Side-chain swaps in a minibinder directed at CbiG

The target was cobalamin biosynthesis protein CbiG / cobalt-precorrin-3b C17-methyltransferase from Cyanobacteriota, possibly a single domain of it.

Target sequence: MQLLWVGIGCRRGTSRELIESAIAQVLNQYGLCENQIVGVATVDRKSDETGLLEYCEAHQFPLSLFSVEELSAIVVPNPSIDRIGTPSVAEAAAILATGSNRLIVPKLVIENRVTIAIAPILDKLKSIDLAAEHEANCDRFTDFNL

Starting minibinder sequence: SIAEEAKALVDRYKAATKKHPEYAQYYDEFDRRLQKAAPTGKPSAQFKRDIESFVAIFGKEDKKEERKLKAELKKLFAQ

Modelled complex:
């Protein structure tokens, strides 16, 4: 079972009901299940959006908050309209939360109020890890804690 | 090192949790990545994100212990 983070953007004052229906619609459209969701991610300015907070609390999803600065460092396939250096919150947050380069669900806008993107956890796990296996460890700090 | 201490902490909480088959693949890969990263000494941004992903998955199994683990990790990374 592929585990997922949902990146979300929403207009101010968006209701819990619209957020819930938007997420349910996207899951259904992509053949995904709610039990695959590990958490929800967004920009830190959404820390006071009651609808989003209530949704996360009701579904017991952790809510990860990223600064605009962190989100702006992420290259996304579908950047926000008219914002230079500010990518789609939904796509950038999903990528940051998972460390993934891939979106299972690219940016979707629901009712002109909710933006959703979904990224898989550990999508790169199926790639061969090319980190040196016999690399010298000469700069390691070895600590003897008794 | 801070990275080695974080790995040991994660291992302790993992050992105390329920063993759900759907999460075993994730725990095994995170264990591998965290163990490999520990010899580098300093926790990278990727190492910290891997820790956060582990904590989020662990929280689906035990919300109470997740909170304790988060608190210990915050303390460790604040050093």
């Amino acid at each position: 079972m592929q585990l997922l983070w949902v990146g979300i953007g929403c207009r101010r004052g968006t209701s819990r009901e619209l957020i819930e229906s938007a997420i349910a619609q996207v899951l259904n459209q992509y053949g995904l299940c709610e039990n695959q969701i590990v958490g929800v991610a967004t920009v830190d300015r959404k820390s006071d959006e009651t609808g989003l907070l209530e949704y996360c609390e009701a579904h017991q999803f952790p809510l990860s908050l990223f600064s605009v600065e962190e989100l702006s460092a992420i290259v996304v396939p579908n950047p926000s309209i008219d914002r230079i250096g500010t990518p789609s919150v939904a796509e950038a947050a999903a990528i940051l939360a998972t460390g993934s380069n891939r979106l299972i669900v690219p940016k979707l806008v629901i009712e002109n109020r909710v933006t959703i993107a979904i990224a898989p956890i550990l999508d790169k796990l199926k790639s061969i890890d090319l980190a040196a296996e016999h690399e010298a460890n000469c700069d390691r700090f070895t600590d003897f804690n008794l | 090192s801070i990275a080695e201490e974080a790995k040991a902490l994660v291992d302790r909480y993992k050992a105390a949790t329920k063993k759900h088959p759907e999460y075993a693949q994730y725990y095994d890969e995170f264990d591998r990545r965290l163990q490999k990263a520990a010899p580098t000494g300093k926790p990278s941004a990727q190492f910290k994100r891997d820790i956060e992903s582990f904590v989020a998955i662990f929280g689906k199994e035990d919300k109470k212990e997740e909170r304790k683990l988060k608190a210990e990790l915050k303390k460790l990374f604040a050093q």

All structures and binding outcomes described here were predicted by computation, and none was measured experimentally.

The first candidate changed Ala56 to Ile in binder helix 3 and was predicted to bind more weakly than the starting design, which remained the reference. The alanine had rested against target Trp5 and Val38, whereas with isoleucine no reliable complex could be modelled. The larger, branched side chain probably did not fit this space.

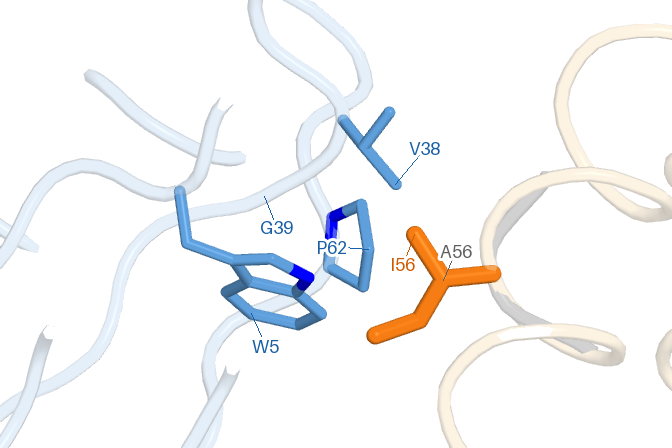
Binder Ala56 to Ile, overlaid on the earlier pose, with the old side chain in gray, the new one in orange and target Trp5, Val38, Gly39 and Pro62 in blue. These views use one predicted model apiece and draw its polar contacts as dashes; the description keeps to bonds found in a majority of the models.

Swapping Ala56 to Val left predicted binding essentially unchanged, and the reference was kept. Valine touched target Val38 and Pro62 but not Trp5, and the binder shifted. Binder Ser53 gained a hydrogen bond to target Trp5, while binder Lys60 lost its bond to the backbone of target Ile37. Such gains and losses may have roughly cancelled.

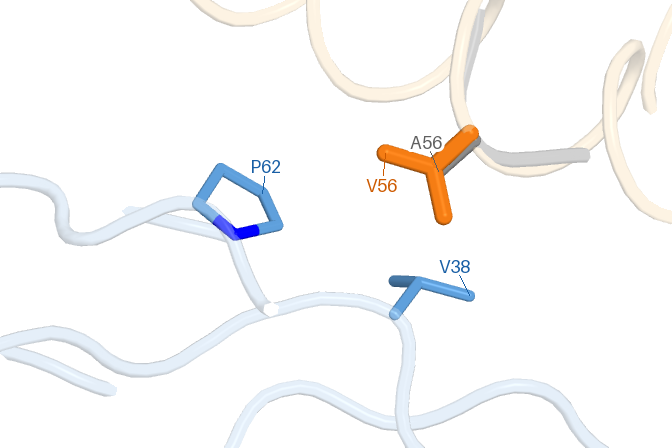
Binder Ala56 to Val beside target Val38 and Pro62, with the old binder overlaid on the new pose.

Arg49 to Trp, also in helix 3, was predicted to diminish binding and was not retained. The arginine had lain against Leu96 in a target helix, and the tryptophan variant could not be placed with confidence. A rigid, bulky ring may be a poor substitute here for a flexible chain with a charged tip.

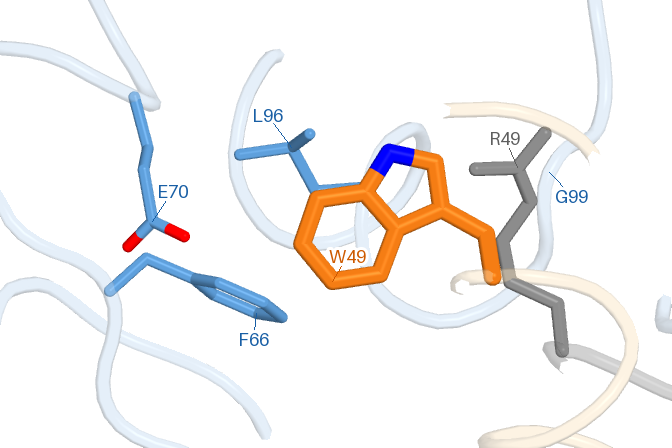
Binder Arg49 to Trp with target Phe66, Glu70, Leu96 and Gly99.

A candidate combining Glu22 to Lys, Tyr23 to Ile and Arg32 to Ile in helix 2 was expected to be a weaker binder and was set aside. Of these binder residues, only Tyr23 had made a steady contact, with target Leu3. The variant had no well-defined binding mode. Loss of the aromatic ring may have contributed, but the swaps could not be separated in this candidate.

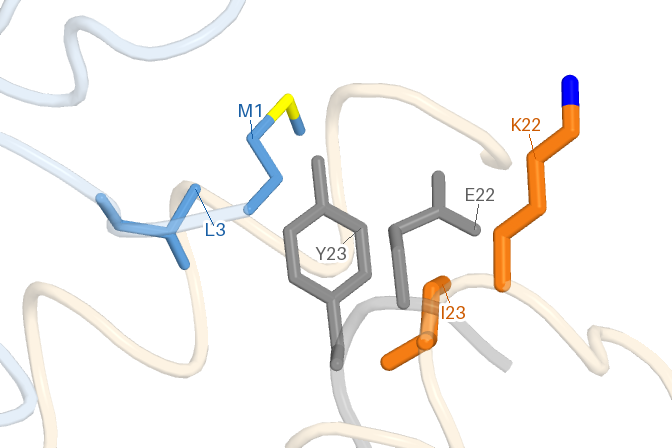
Binder Tyr23 to Ile and Glu22 to Lys with target Met1 and Leu3.

With Lys63 to Arg in helix 4, the binder was predicted to bind more tightly, and this candidate became the reference. Lysine had only grazed target loop residues Gln60 and Pro62, whereas arginine formed a hydrogen bond to the Gln60 backbone. Its long reach and broad guanidinium group plausibly suited a backbone carbonyl. The pose also shifted, bringing binder Ser53 into a hydrogen bond with target Trp5 and binder Phe54 against target Ile121 and Leu122, while binder Phe30 left Leu122.

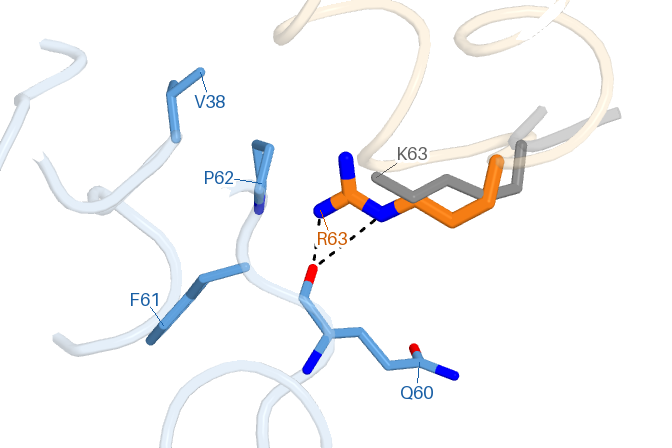
Binder Lys63 to Arg with target Val38, Gln60, Phe61 and Pro62.

When Glu22 to Lys was made alone in this reference, predicted binding was reduced, so glutamate stayed. Neither side chain contacted the target steadily. Elsewhere, binder Phe54 withdrew from target Ile121 and Leu122, and binder Phe30 met Ile121. The contacts offered no clear explanation for the cost of this charge reversal.

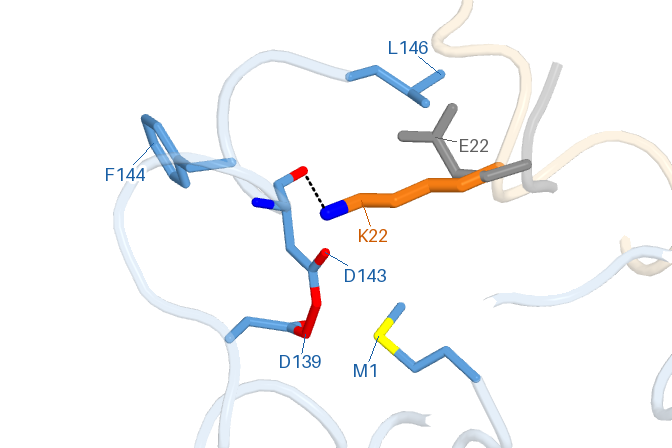
Binder Glu22 to Lys with target Met1, Asp139, Asp143, Phe144 and Leu146.

Arg33 to Phe in helix 2 was predicted to be severely damaging and was discarded. The arginine had made only glancing contact with target Leu122, yet its replacement left the binder without a dependable pose. So slight a contact did not account for so large an effect.

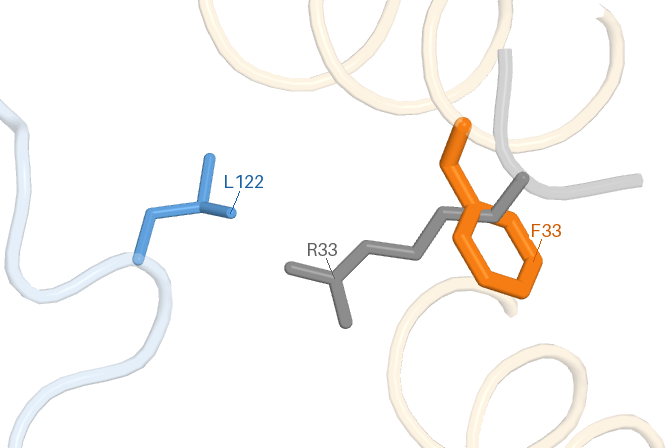
Binder Arg33 to Phe, overlaid on the earlier pose, with target Leu122.

The candidate carrying Tyr26 to Phe in helix 2 was predicted to bind more weakly, and tyrosine was retained. Tyr26 had hydrogen-bonded to the backbone of target Met1 and Leu3 while lying against Leu3, Ile121, Leu122 and Leu125. Phenylalanine preserved most of the nonpolar contact but, lacking the hydroxyl, lost the hydrogen bonds. The pose shifted and binder Ala56 parted from target Trp5. The hydroxyl therefore appeared to fasten the ring to the target's N-terminal segment.

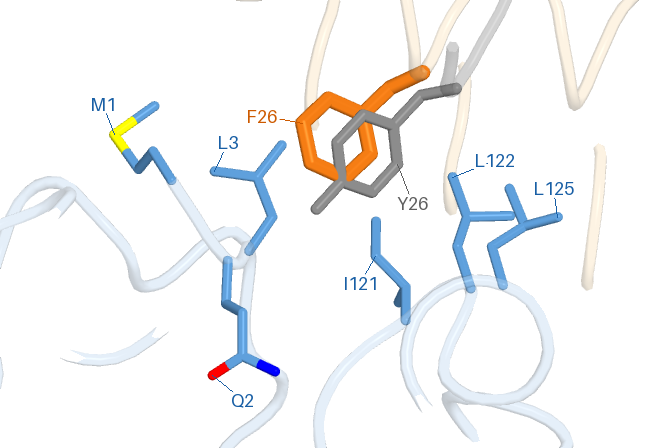
Binder Tyr26 to Phe with target Met1, Gln2, Leu3, Ile121, Leu122 and Leu125.

Gln25 to Leu, Gln46 to Ser and Arg63 to Tyr were together predicted to diminish binding, and none was kept. Binder Leu25 in helix 2 only brushed target Leu125, against which the glutamine had packed, and Ser46 in helix 3 lost marginal contacts with target Leu96 and Gly99. Tyr63 leaned on target Gln60 without the backbone hydrogen bond made by arginine. That loss was a plausible cause but was not isolated, and the bond between binder Ser53 and target Trp5 also disappeared.

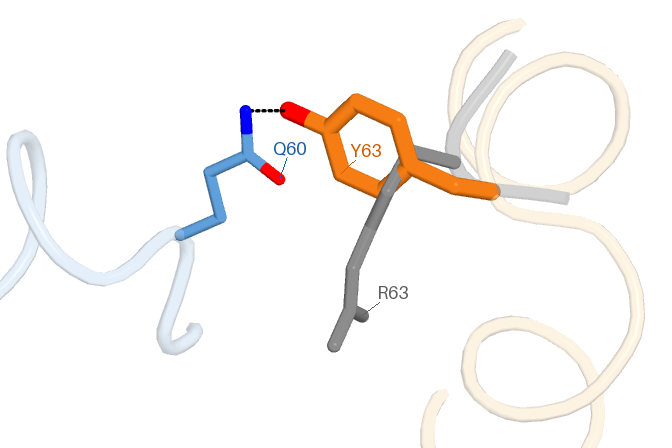
Binder Arg63 to Tyr beside target Gln60, with the old binder overlaid on the new pose.

Shortening Glu29 to Asp in helix 2 reduced predicted binding, and the reference stood. Both acidic side chains lay against target Leu122, but in the variant binder Gln25 also met Leu122 and binder Phe54 lost its hold on Ile121 and Leu122. The shorter chain may have altered packing around this target loop, although its own contact did not reveal why.

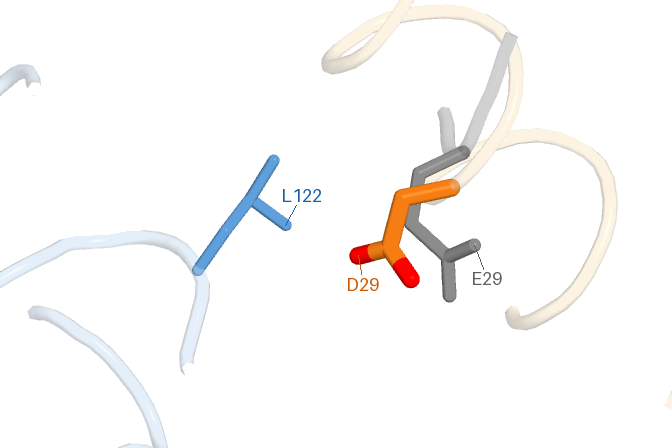
Binder Glu29 to Asp with target Leu122.

A candidate with Tyr23 to Met, Ile57 to Leu and Lys60 to Tyr was expected to be a much weaker binder and was dropped. In the reference, Tyr23 touched target Leu3, and Ile57 in helix 3 touched target Leu3 and Ile121. Lys60, a turn further along, lay across target Val38 and hydrogen-bonded to the backbone of Asn35 and Ile37. No credible complex emerged for the variant, and any of the swaps could have been responsible.

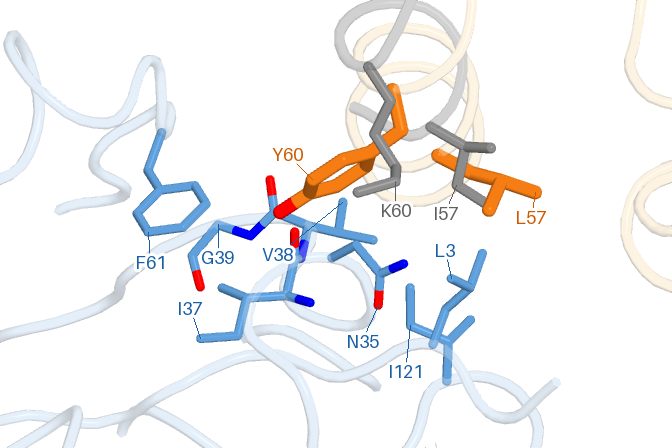
Binder Lys60 to Tyr and Ile57 to Leu, overlaid on the earlier pose, with target residues including Leu3, Asn35, Ile37, Val38 and Ile121.

After Arg63 to Asn, predicted binding was greatly reduced, so arginine remained. The reference's hydrogen bond to the backbone of target Gln60 gave way to an uncertain placement of the whole binder. Asparagine can also donate hydrogen bonds but is far shorter than arginine or lysine, which suggested that reach mattered as well as polarity.

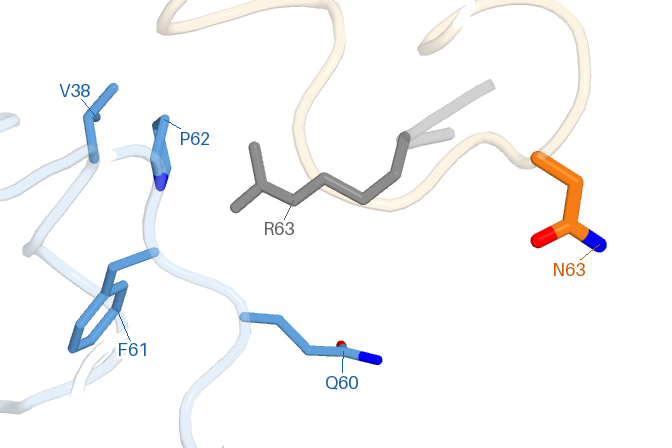
Binder Arg63 to Asn, overlaid on the earlier pose, with target Val38, Gln60, Phe61 and Pro62.

The combination of Tyr23 to Phe, Asp50 to Asn and Lys60 to Leu was predicted to be highly damaging and was not adopted. Tyr23 had rested on target Leu3, Asp50 in helix 3 had skimmed target Thr98 and Gly99, and the variant found no convincing pose. A leucine side chain cannot reproduce the bonds from Lys60 to the backbone of target Asn35 and Ile37, making that swap a likely, though unproven, contributor.

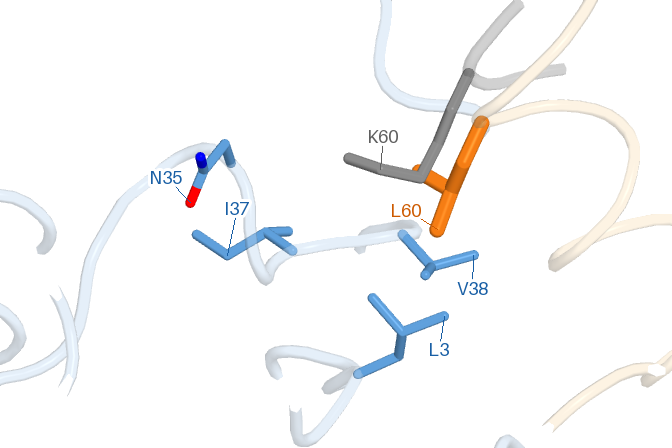
Binder Lys60 to Leu, overlaid on the earlier pose, with target Leu3, Asn35, Ile37 and Val38.

With Glu29 to Lys, the binder was predicted to bind far more weakly, and the swap was rejected. Glutamate had packed against target Leu122, while the lysine variant could not be positioned reliably. Because aspartate had cost less, both negative charge and length may have mattered here, though no salt bridge was seen to support this.

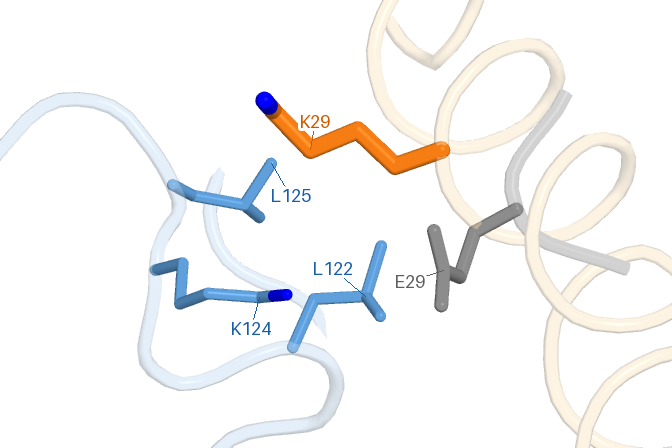
Binder Glu29 to Lys, overlaid on the earlier pose, with target Leu122, Lys124 and Leu125.

Ser53 to Ile in helix 3 was predicted to boost binding greatly and joined Arg63 in a new reference. Serine had hydrogen-bonded to target Trp5 and the backbone of Ala97. Isoleucine gave up those bonds and packed against target Thr98 and Ile121. Binder Phe30 replaced Phe54 on target Ile121 and Leu122, binder Arg49 settled against target Ala97, and binder Ile57 left Ile121. Burying a branched hydrocarbon against this largely nonpolar surface was apparently worth more than the serine's hydrogen bonds, which form in competition with water.

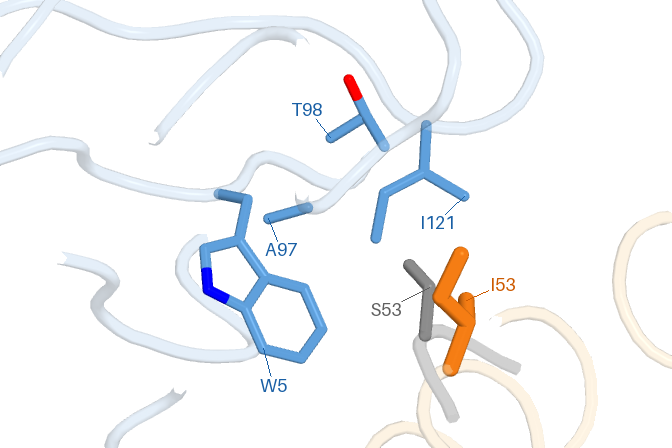
Binder Ser53 to Ile with target Trp5, Ala97, Thr98 and Ile121.

Gln25 to Lys was predicted to be tolerated, with no clear gain, and was not carried forward. In this reference the glutamine only brushed target Leu122 and Leu125, and lysine did no more than graze Leu125. Exchanging flexible polar side chains at the rim of the interface seemed to matter little.

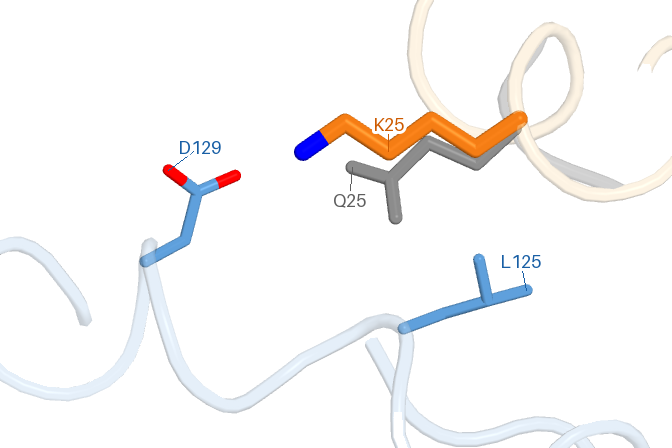
Binder Gln25 to Lys with target Leu125 and Asp129.

For a candidate bearing Glu22 to Lys, Glu29 to Asn and Arg63 to Ser, predicted binding was sharply reduced, and the reference was unchanged. Glu22 had lightly touched target Met1, Glu29 had lain on target Leu122, and Arg63 had bonded to both the backbone and side chain of target Gln60. The variant's pose was unresolved. Single swaps at each position had already been unfavorable, so all may have contributed.

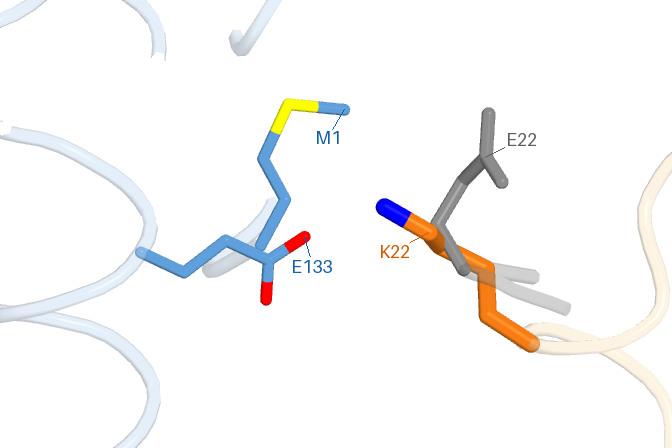
Binder Glu22 to Lys, overlaid on the earlier pose, with target Met1 and Glu133.

A candidate combining Ala15 to Pro, Gln25 to Trp and Lys36 to Glu was expected to be a stronger binder and became the reference. Binder positions 15, in a loop, and 36, in helix 2, had no steady target contact before or after. Trp25 packed against target Leu122 and Lys124, where glutamine had hardly engaged the surface. Binder Tyr26 also gained a hydrogen bond to target Gln2, and binder Arg33 closed onto target Leu122. The broad indole plausibly extended the buried surface, but its share of the gain was not isolated.

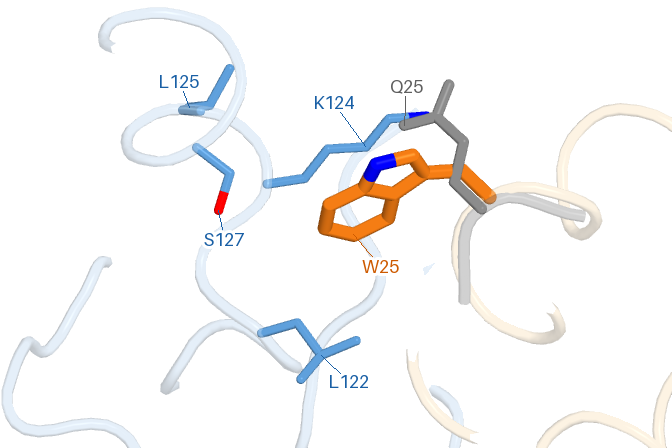
Binder Gln25 to Trp with target Leu122, Lys124, Leu125 and Ser127.

Lys60 to Ala was predicted to diminish binding severely, and lysine was kept. Alanine could not supply the lysine's hydrogen bonds to the backbone of target Asn35 and Ile37, and offered much less surface to Val38. No trustworthy pose remained. This single swap supported the inference that losing Lys60 had harmed the earlier combinations containing Tyr60 or Leu60.

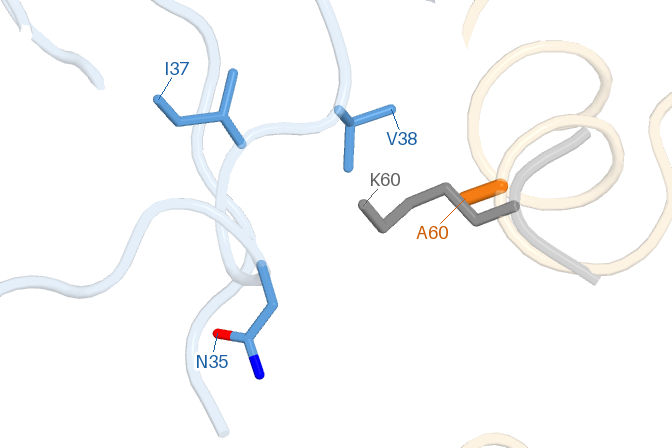
Binder Lys60 to Ala, overlaid on the earlier pose, with target Asn35, Ile37 and Val38.

The best design overall carried Ala15 to Pro, Gln25 to Trp, Lys36 to Glu, Ser53 to Ile and Lys63 to Arg. It was predicted to bind far more tightly than the starting design, and its interface was modelled with confidence.

Final minibinder sequence: SIAEEAKALVDRYKPATKKHPEYAWYYDEFDRRLQEAAPTGKPSAQFKRDIEIFVAIFGKEDRKEERKLKAELKKLFAQ

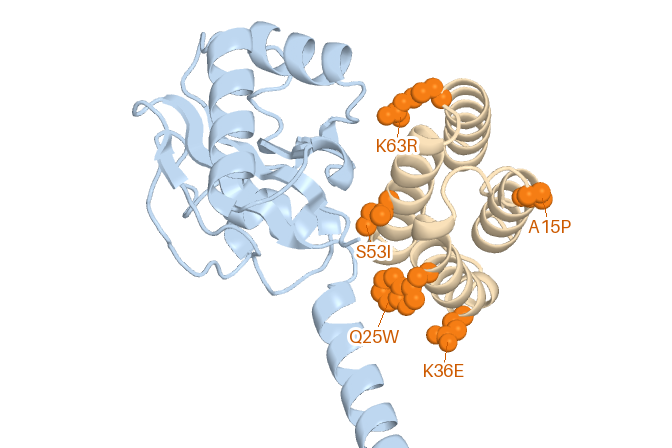
The whole final complex, with the target in pale blue, the binder in pale orange and side chains that differ from the start as orange spheres.

Taken together, the predictions favored a binder that covered the nonpolar surface around target Leu3, Ile121 and Leu122 with aromatic and branched side chains. Binder Tyr23, Tyr26 and Phe30 did so from helix 2, and Ile53 and Ile57 from helix 3, with Ile53 giving the largest predicted gain. Trp25 extended this cover to target Lys124, although it was tested only alongside other swaps. Binder position 56, beside target Trp5, suited a small residue, accepting alanine or valine but not isoleucine.

Around that core, the predictions favored hydrogen-bond donors able to reach the target backbone: the hydroxyl of binder Tyr26 for target Met1 and Leu3, binder Lys60 for Asn35 and Ile37, and binder Arg63 for Gln60. Binder Arg49 likewise bonded to the backbone of target Ala97, as well as to Ser64. They disfavored removing the Tyr26 hydroxyl, shortening Lys60 or Arg63, and placing the tested aromatic rings at Arg33 or Arg49. They also favored keeping glutamate at binder positions 22 and 29, where lysine reduced predicted binding for reasons that the contacts did not establish.